The binder covers a mostly β-sheet surface of a DUF6916 domain-containing protein from Conexibacter, where nonpolar side chains lie among a few polar and charged ones. All structures and outcomes described here are model predictions, and none was measured in an experiment.

Target sequence: MTDLQTLTVERFAATIGEPYAIEQPEGAPPIELVLAETEARGPAPADGDEPRQPFALVFSGPAEPQLAQQIVPLRHAALGRLEIFIVPIAVDADGARYEAVFA

Starting minibinder, 75 residues: MRFEEISIEESNRLLRIAIALGEKPKEPDFELPDDVFQYRLAEIPLPGGMALLVLSVATFSGKIRHFIAIRPRRN

Structure prediction before any mutation:
Amino acid sequence: MTDLQTLTVERFAATIGEPYAIEQPEGAPPIELVLAETEARGPAPADGDEPRQPFALVFSGPAEPQLAQQIVPLRHAALGRLEIFIVPIAVDADGARYEAVFA
Amino acid sequence: MRFEEISIEESNRLLRIAIALGEKPKEPDFELPDDVFQYRLAEIPLPGGMALLVLSVATFSGKIRHFIAIRPRRN
């Protein structure tokens, strides 16, 4: 089972361009995000240093609805269900972009 | 610098201002608490060469908290 706390930026990078669907209440149409960018932060862990390297993800989503900062339940075909805190960083008529930064 | 906790409503208002100003997300040059899993830092310029830091954190348990601080602006 995939655990968000142990996933690495490299694992997410393999899914760039792939959809992450926001789980919706009964009857609501799905909201689909697409992973657009990944960025590793800080140095790669040394041998014996166990914490995951920090990283950021950028998702692209539709112009409507515009989502406020929140934890969203995302479903990805390979990674399964992930609860990710996303924050809007840009919104215009063509779409919205959201960032998720893992410390 | 000192962080003051704020409501989600005020945090959302400030983030909309940061987006409208075209401010990019920032990386903290300060330590975050050990229980922080995810975060967002935004910066809004203030008069007098100061900046308003707008921080949201999500803990490993999924609790979200929001804060502000004021400090001299960095480039």

The binder meets this surface with a helix, three strands and nearby loops. Its first strand forms backbone hydrogen bonds with target Val101 and Ala103. Each mutant of the binder is compared with the parent sequence, meaning the best design so far.

In I44E+H66N, the first-strand residue Ile44 has no lasting target contact, while His66 in the third strand rests against target Gln69. The pair is predicted to be neutral and is not kept. Asn66 hydrogen-bonds to that glutamine and Glu44 stays out of contact, suggesting an even trade of packing for a polar interaction.

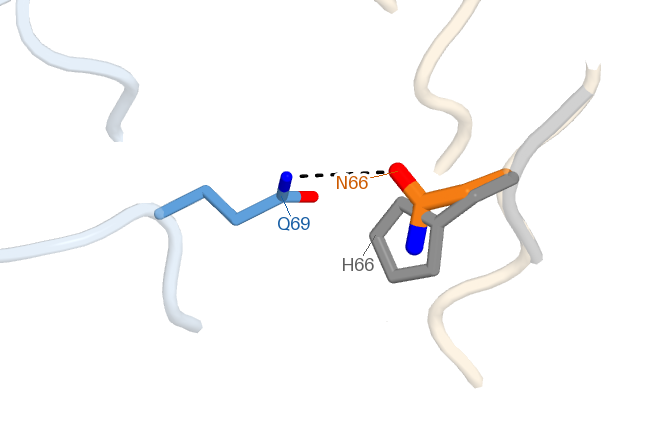
H66N beside target Gln69, with the old side chain gray, the new one orange and the target blue. Each close-up shows one of several predicted models, with close polar atoms joined by dashes; the description keeps to bonds found in a majority of the models.

L15Q+I19M alters the helix, where Leu15 grazes target Gln69 and Val87, and Ile19 lies against target Pro88 and Ile89. The mutant is predicted to bind worse. Met19 keeps both partners and Gln15 leans on target Gln69, but binder His66 loses its contact there. Two more flexible side chains may hold the helix less firmly.

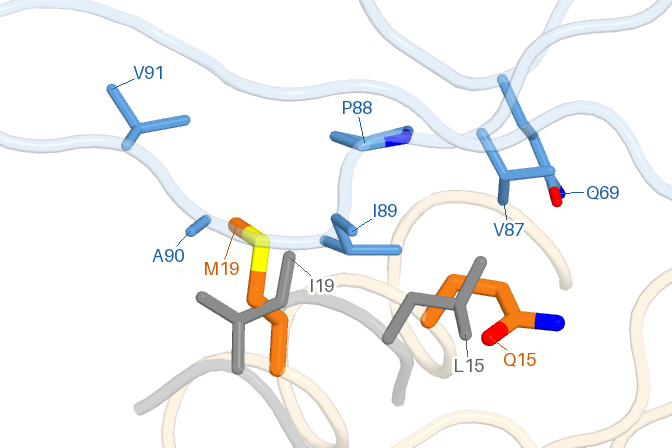
L15Q+I19M with target Gln69, Val87, Pro88 and Ile89.

F37Y+Q38Y+A58F enlarges three strand residues. Phe37 contacts target Leu4, Gln5 and Phe102. Gln38 lies against target Phe85, Val101 and Phe102 and hydrogen-bonds to the Phe85 backbone, while Ala58 also touches target Phe85. The combination is computed to be strongly unfavorable. The binder shifts, with Tyr37 now on target Val101 and Ala103, Tyr38 on target Glu99 and Val101, and Phe58 on target Phe85 and Val87. Positions 37 and 38 lose their hydrogen bonds to the target backbone, probably because the added bulk does not fit the original arrangement.

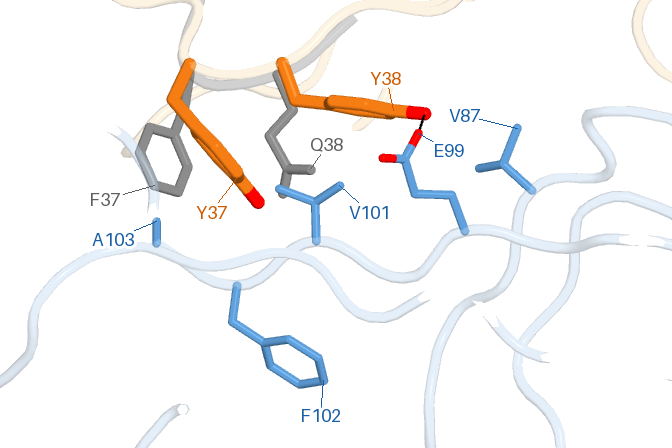
F37Y+Q38Y near target Glu99, Val101 and Ala103, with the old binder laid onto the new pose.

Q38R+F60W replaces the same glutamine along with Phe60, a loop residue touching target Gln5. It is predicted to weaken binding greatly. The binder cannot be placed reliably, so its new contacts are unknown. A long, charged arginine may suit the nonpolar surroundings of position 38 poorly, although the tryptophan could also contribute.

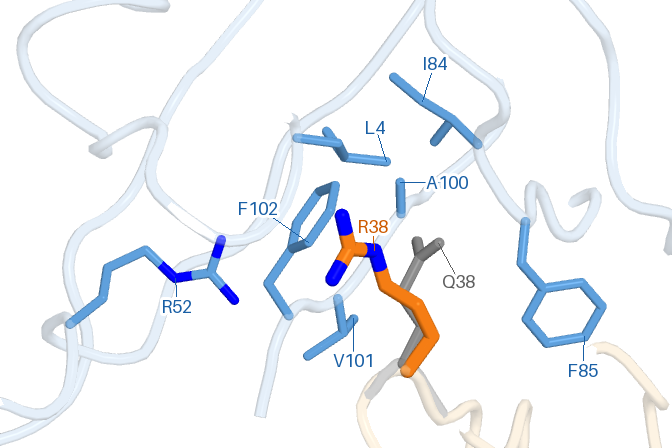
Q38R laid onto the parent's pose, among target Phe85, Val101 and Phe102.

F37M+Y39R changes both residues that pair with the target backbone: Phe37, beside target Leu4, Gln5 and Phe102, and Tyr39, which covers target Val101 and Ala103. This mutant scores below the parent sequence. The backbone bonds survive, but Met37 packs only against target Leu4 and Arg39 only against target Val101. Arg39 also comes near target Arg41, so repulsion may add to the cost of lost packing.

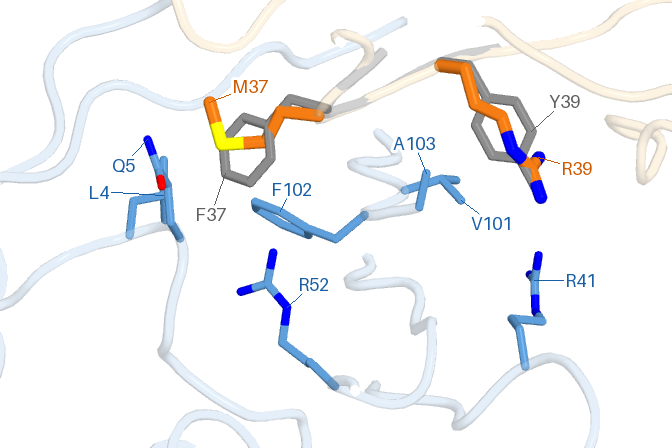
F37M+Y39R with target Leu4, Arg41, Val101 and Phe102.

S11D+R40T involves helix residue Ser11, hydrogen-bonded to target Gln69, and first-strand Arg40, which touches target Val87 and bonds to the backbone of target Pro88. The change is predicted to be neutral, and the parent stands. Asp11 retains the glutamine bond, and binder His66 gains one. Thr40 keeps the valine contact and bonds to target Glu99, apparently exchanging one polar partner for another of similar worth.

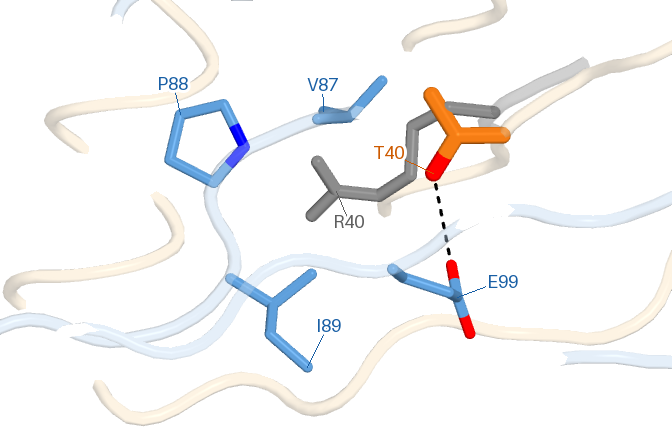
R40T with target Val87, Pro88 and Glu99.

R40H+I44E+S56A replaces Arg40, next to target Val87 and Pro88, the noncontacting Ile44, and second-strand Ser56, which bonds to target Gln69 and touches target Phe85. The mutant is predicted to bind far better and becomes the parent sequence. His40 rests on target Val87 and hydrogen-bonds to target Glu99, while Ala56 keeps only the phenylalanine contact. A methyl group may suit that ring better than a hydroxyl does. No substitution can be credited alone, and both Glu44 and a bond to target Glu99 also occur in neutral mutants.

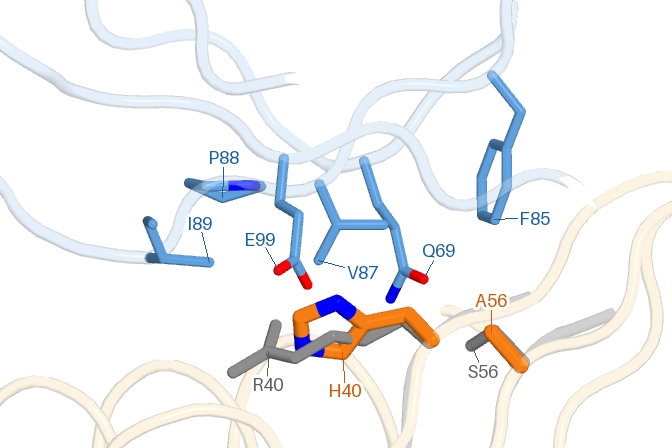
R40H+S56A with target Gln69, Phe85, Val87 and Glu99.

In this new parent, S11A+I19L+I64R affects Ser11 at target Gln69, Ile19 at target Pro88, Ile89 and Ala90, and third-strand Ile64 at target Ile71 and Phe85. It scores level with the parent and is not retained. Leu19 preserves the helix contacts. Ala11 loses its hydrogen bond and Arg64 leaves the phenylalanine, but new bonds from Arg64 to the side chain and backbone of target Gln69 may compensate.

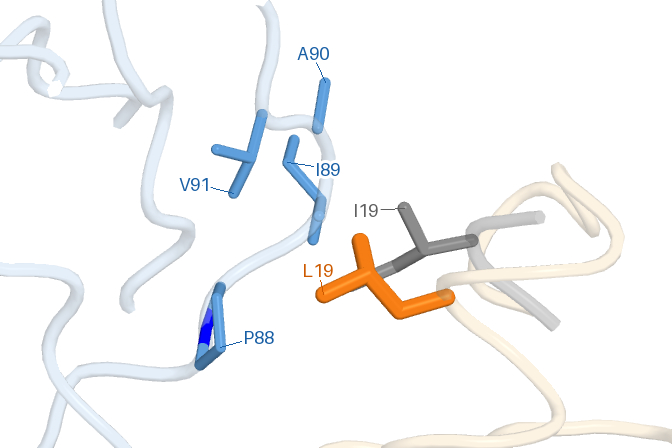
I19L against target Pro88, Ile89 and Ala90.

F37L+H40N removes the ring that meets target Leu4, Gln5 and Phe102, and the histidine bonded to target Glu99. The pair is predicted to be deleterious. Leu37 keeps the same neighbors, whereas Asn40 touches target Val87 without bonding to the glutamate. The missing bond, the smaller surface of leucine, or both could be responsible.

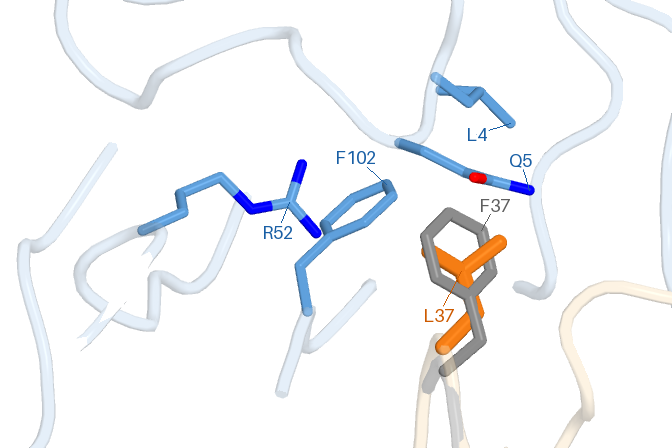
F37L with target Leu4, Gln5 and Phe102.

S11L+L15W+Q38L changes Ser11 and Leu15, both near target Gln69, and Gln38, which bonds to the backbone of target Phe85. It scores far below the parent sequence, and no dependable binding geometry emerges. Leucine cannot supply either side-chain hydrogen bond, and tryptophan may crowd the helix against the target, but these effects cannot be separated.

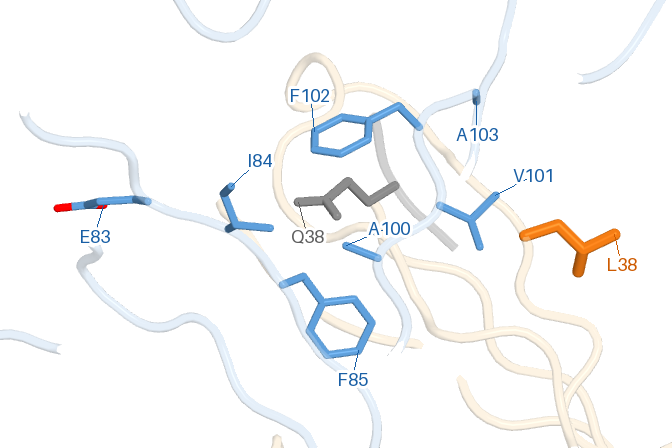
Q38L laid onto the parent's pose, near target Phe85, Val101 and Phe102.

E27R+Q38R+Y39E replaces loop residue Glu27, which forms a salt bridge with target Arg41, and two strand residues touching target Val101. Binding is predicted to weaken sharply, and the binder's position becomes uncertain. In the parent's arrangement, Arg27 would face a like charge and the other two would bring charges onto nonpolar surface, all plausible penalties.

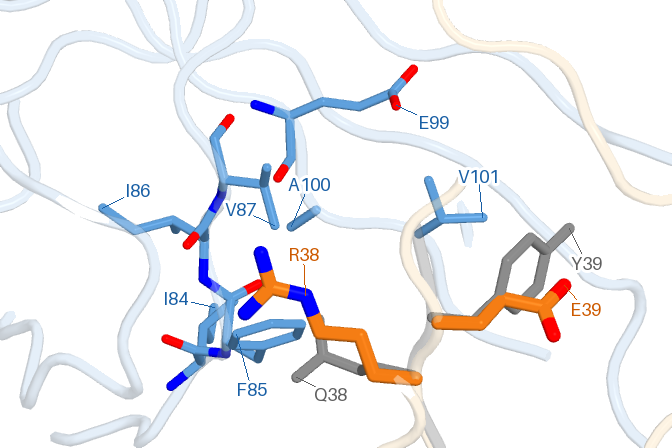
Q38R+Y39E laid onto the parent's pose, near target Phe85, Glu99 and Val101.

In Y39M+G62W, the original tyrosine covers target Val101 and Ala103, and third-strand Gly62 only brushes target Ile71. The mutant is computed to be highly unfavorable, and its modelled complex is too uncertain to assign contacts. Loss of the tyrosine ring may matter, as may placing a large side chain where glycine has none.

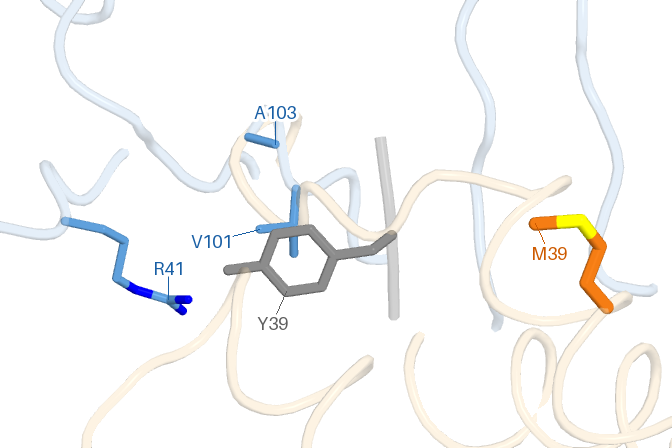
Y39M laid onto the parent's pose, with target Arg41, Val101 and Ala103.

F37S+F60N makes two phenylalanines polar. Both touch target Gln5, and Phe37 also reaches target Leu4 and Phe102. The mutant is predicted to bind worse. Ser37 retains only its backbone bond to target Ala103, and binder His40 loses its bond to target Glu99. A new hydrogen bond from Asn60 to target Gln5 seems insufficient to repay these losses.

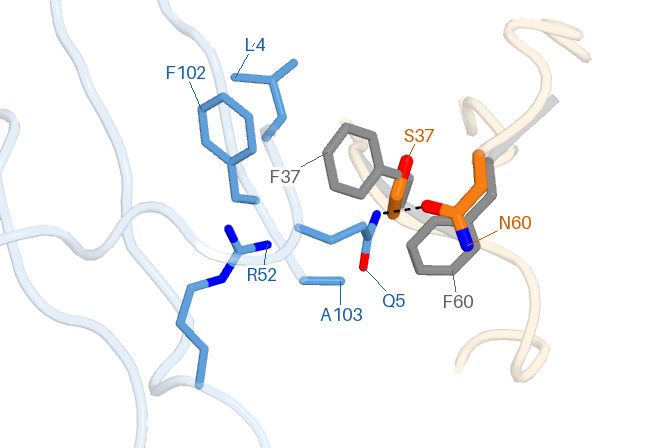
F37S+F60N with target Leu4, Gln5, Phe102 and Ala103.

E27G+F37I+I64T alters the salt bridge to target Arg41, the ring beside target Leu4 and Phe102, and the isoleucine on target Ile71 and Phe85. It is computed to be unfavorable. Thr64 keeps both partners, but Gly27 scarcely reaches the arginine and Ile37 holds only its backbone bond. The lost ion pair and aromatic packing are the likely costs.

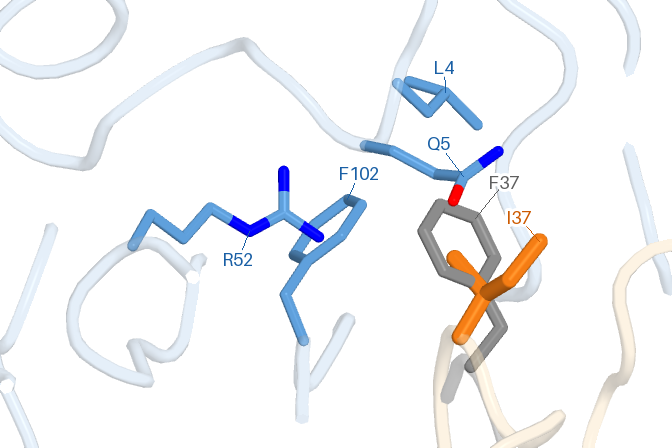
F37I near target Leu4, Gln5 and Phe102.

F37V+Y39V puts valine, a good strand former, in place of the rings contacting target Leu4, Gln5 and Val101 through Ala103. The mutant is predicted to bind far worse. Both backbone bonds persist, yet Val37 makes none of the former packing contacts and Val39 no longer reaches target Ala103. Strand pairing appears to need support from larger side chains.

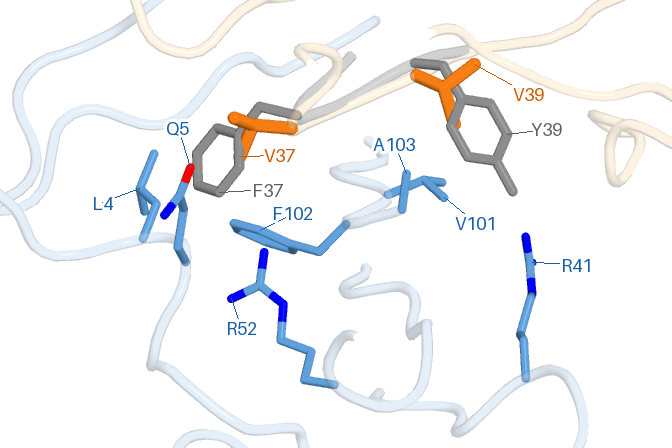
F37V+Y39V with target Leu4, Val101, Phe102 and Ala103.

V57E+H66N changes second-strand Val57, which has no consistent target contact, and His66, which leans on target Gln69. The pair is predicted to be beneficial and is carried into the parent sequence. Asn66 hydrogen-bonds to the glutamine, Glu57 just grazes target Phe85, and binder Ile64 gains contact with target Gln70. The new bond may help, but H66N was neutral alongside I44E in the starting design, so the contacts do not fully explain the gain.

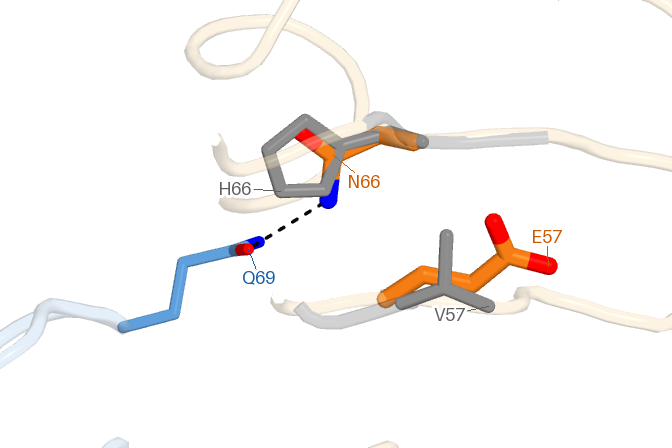
V57E+H66N with target Gln69.

I19L+Y39W+A56E replaces Ile19 on target Pro88 through Ala90, Tyr39 on target Val101 and Ala103, and Ala56 on target Phe85. It scores far below the new parent. Leu19 loses the proline contact, while Trp39 and Glu56 keep their partners. Binder Glu27 also loses packing against target Arg41, and His40 its bond to target Glu99. Since I19L was tolerated in another combination, a carboxylate against the phenylalanine or the bulk of tryptophan is the likelier cause.

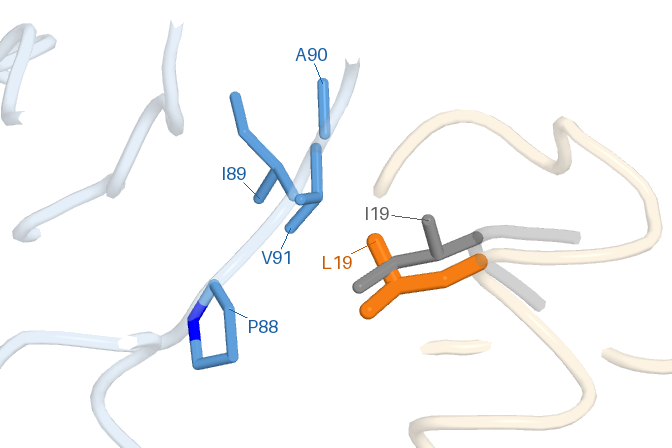
I19L with target Pro88, Ile89 and Ala90.

The best design overall is R40H+I44E+S56A+V57E+H66N, which has a confidently modelled interface and is predicted to bind far better than the start.

Final sequence: MRFEEISIEESNRLLRIAIALGEKPKEPDFELPDDVFQYHLAEEPLPGGMALLVLAEATFSGKIRNFIAIRPRRN

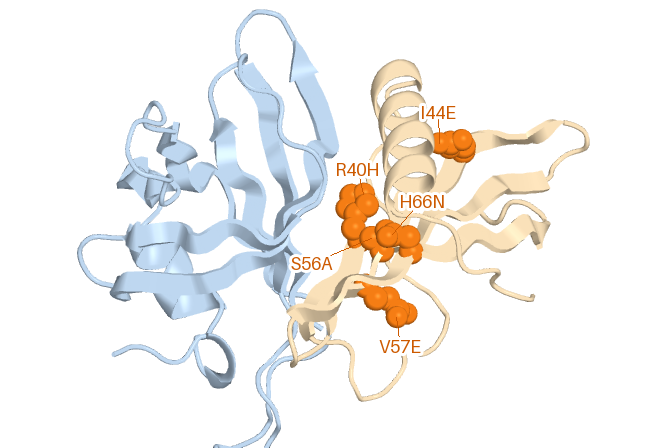
The final complex, with the target pale blue, the binder pale orange and side chains that differ from the start as orange spheres.

For this target, the predictions favor a binder strand that pairs with the backbone of target Val101 and Ala103 and also covers the adjoining side chains. Binder Phe37 supplies a ring for target Leu4, Gln5 and Phe102, Gln38 an uncharged hydrogen bond to the backbone of target Phe85, and Tyr39 a ring over the paired residues. Every mutant altering any of these three scores below its parent, although each carries more than one substitution.

Around that strand, the favored design places small nonpolar Ala56 and Ala58, together with Ile64, against target Phe85, and His40 at target Val87 and Glu99. A branched aliphatic residue at binder position 19 covers target Pro88 through Ala90, Glu27 pairs with target Arg41, and polar Ser11, Asn12 and Asn66 bond to target Gln69, which accepts several arrangements of partners. The predictions disfavor combinations that shrink the rings at binder positions 37 and 39, remove the salt bridge, or put bulk or charge at positions 38, 56 and 58, next to target Phe85.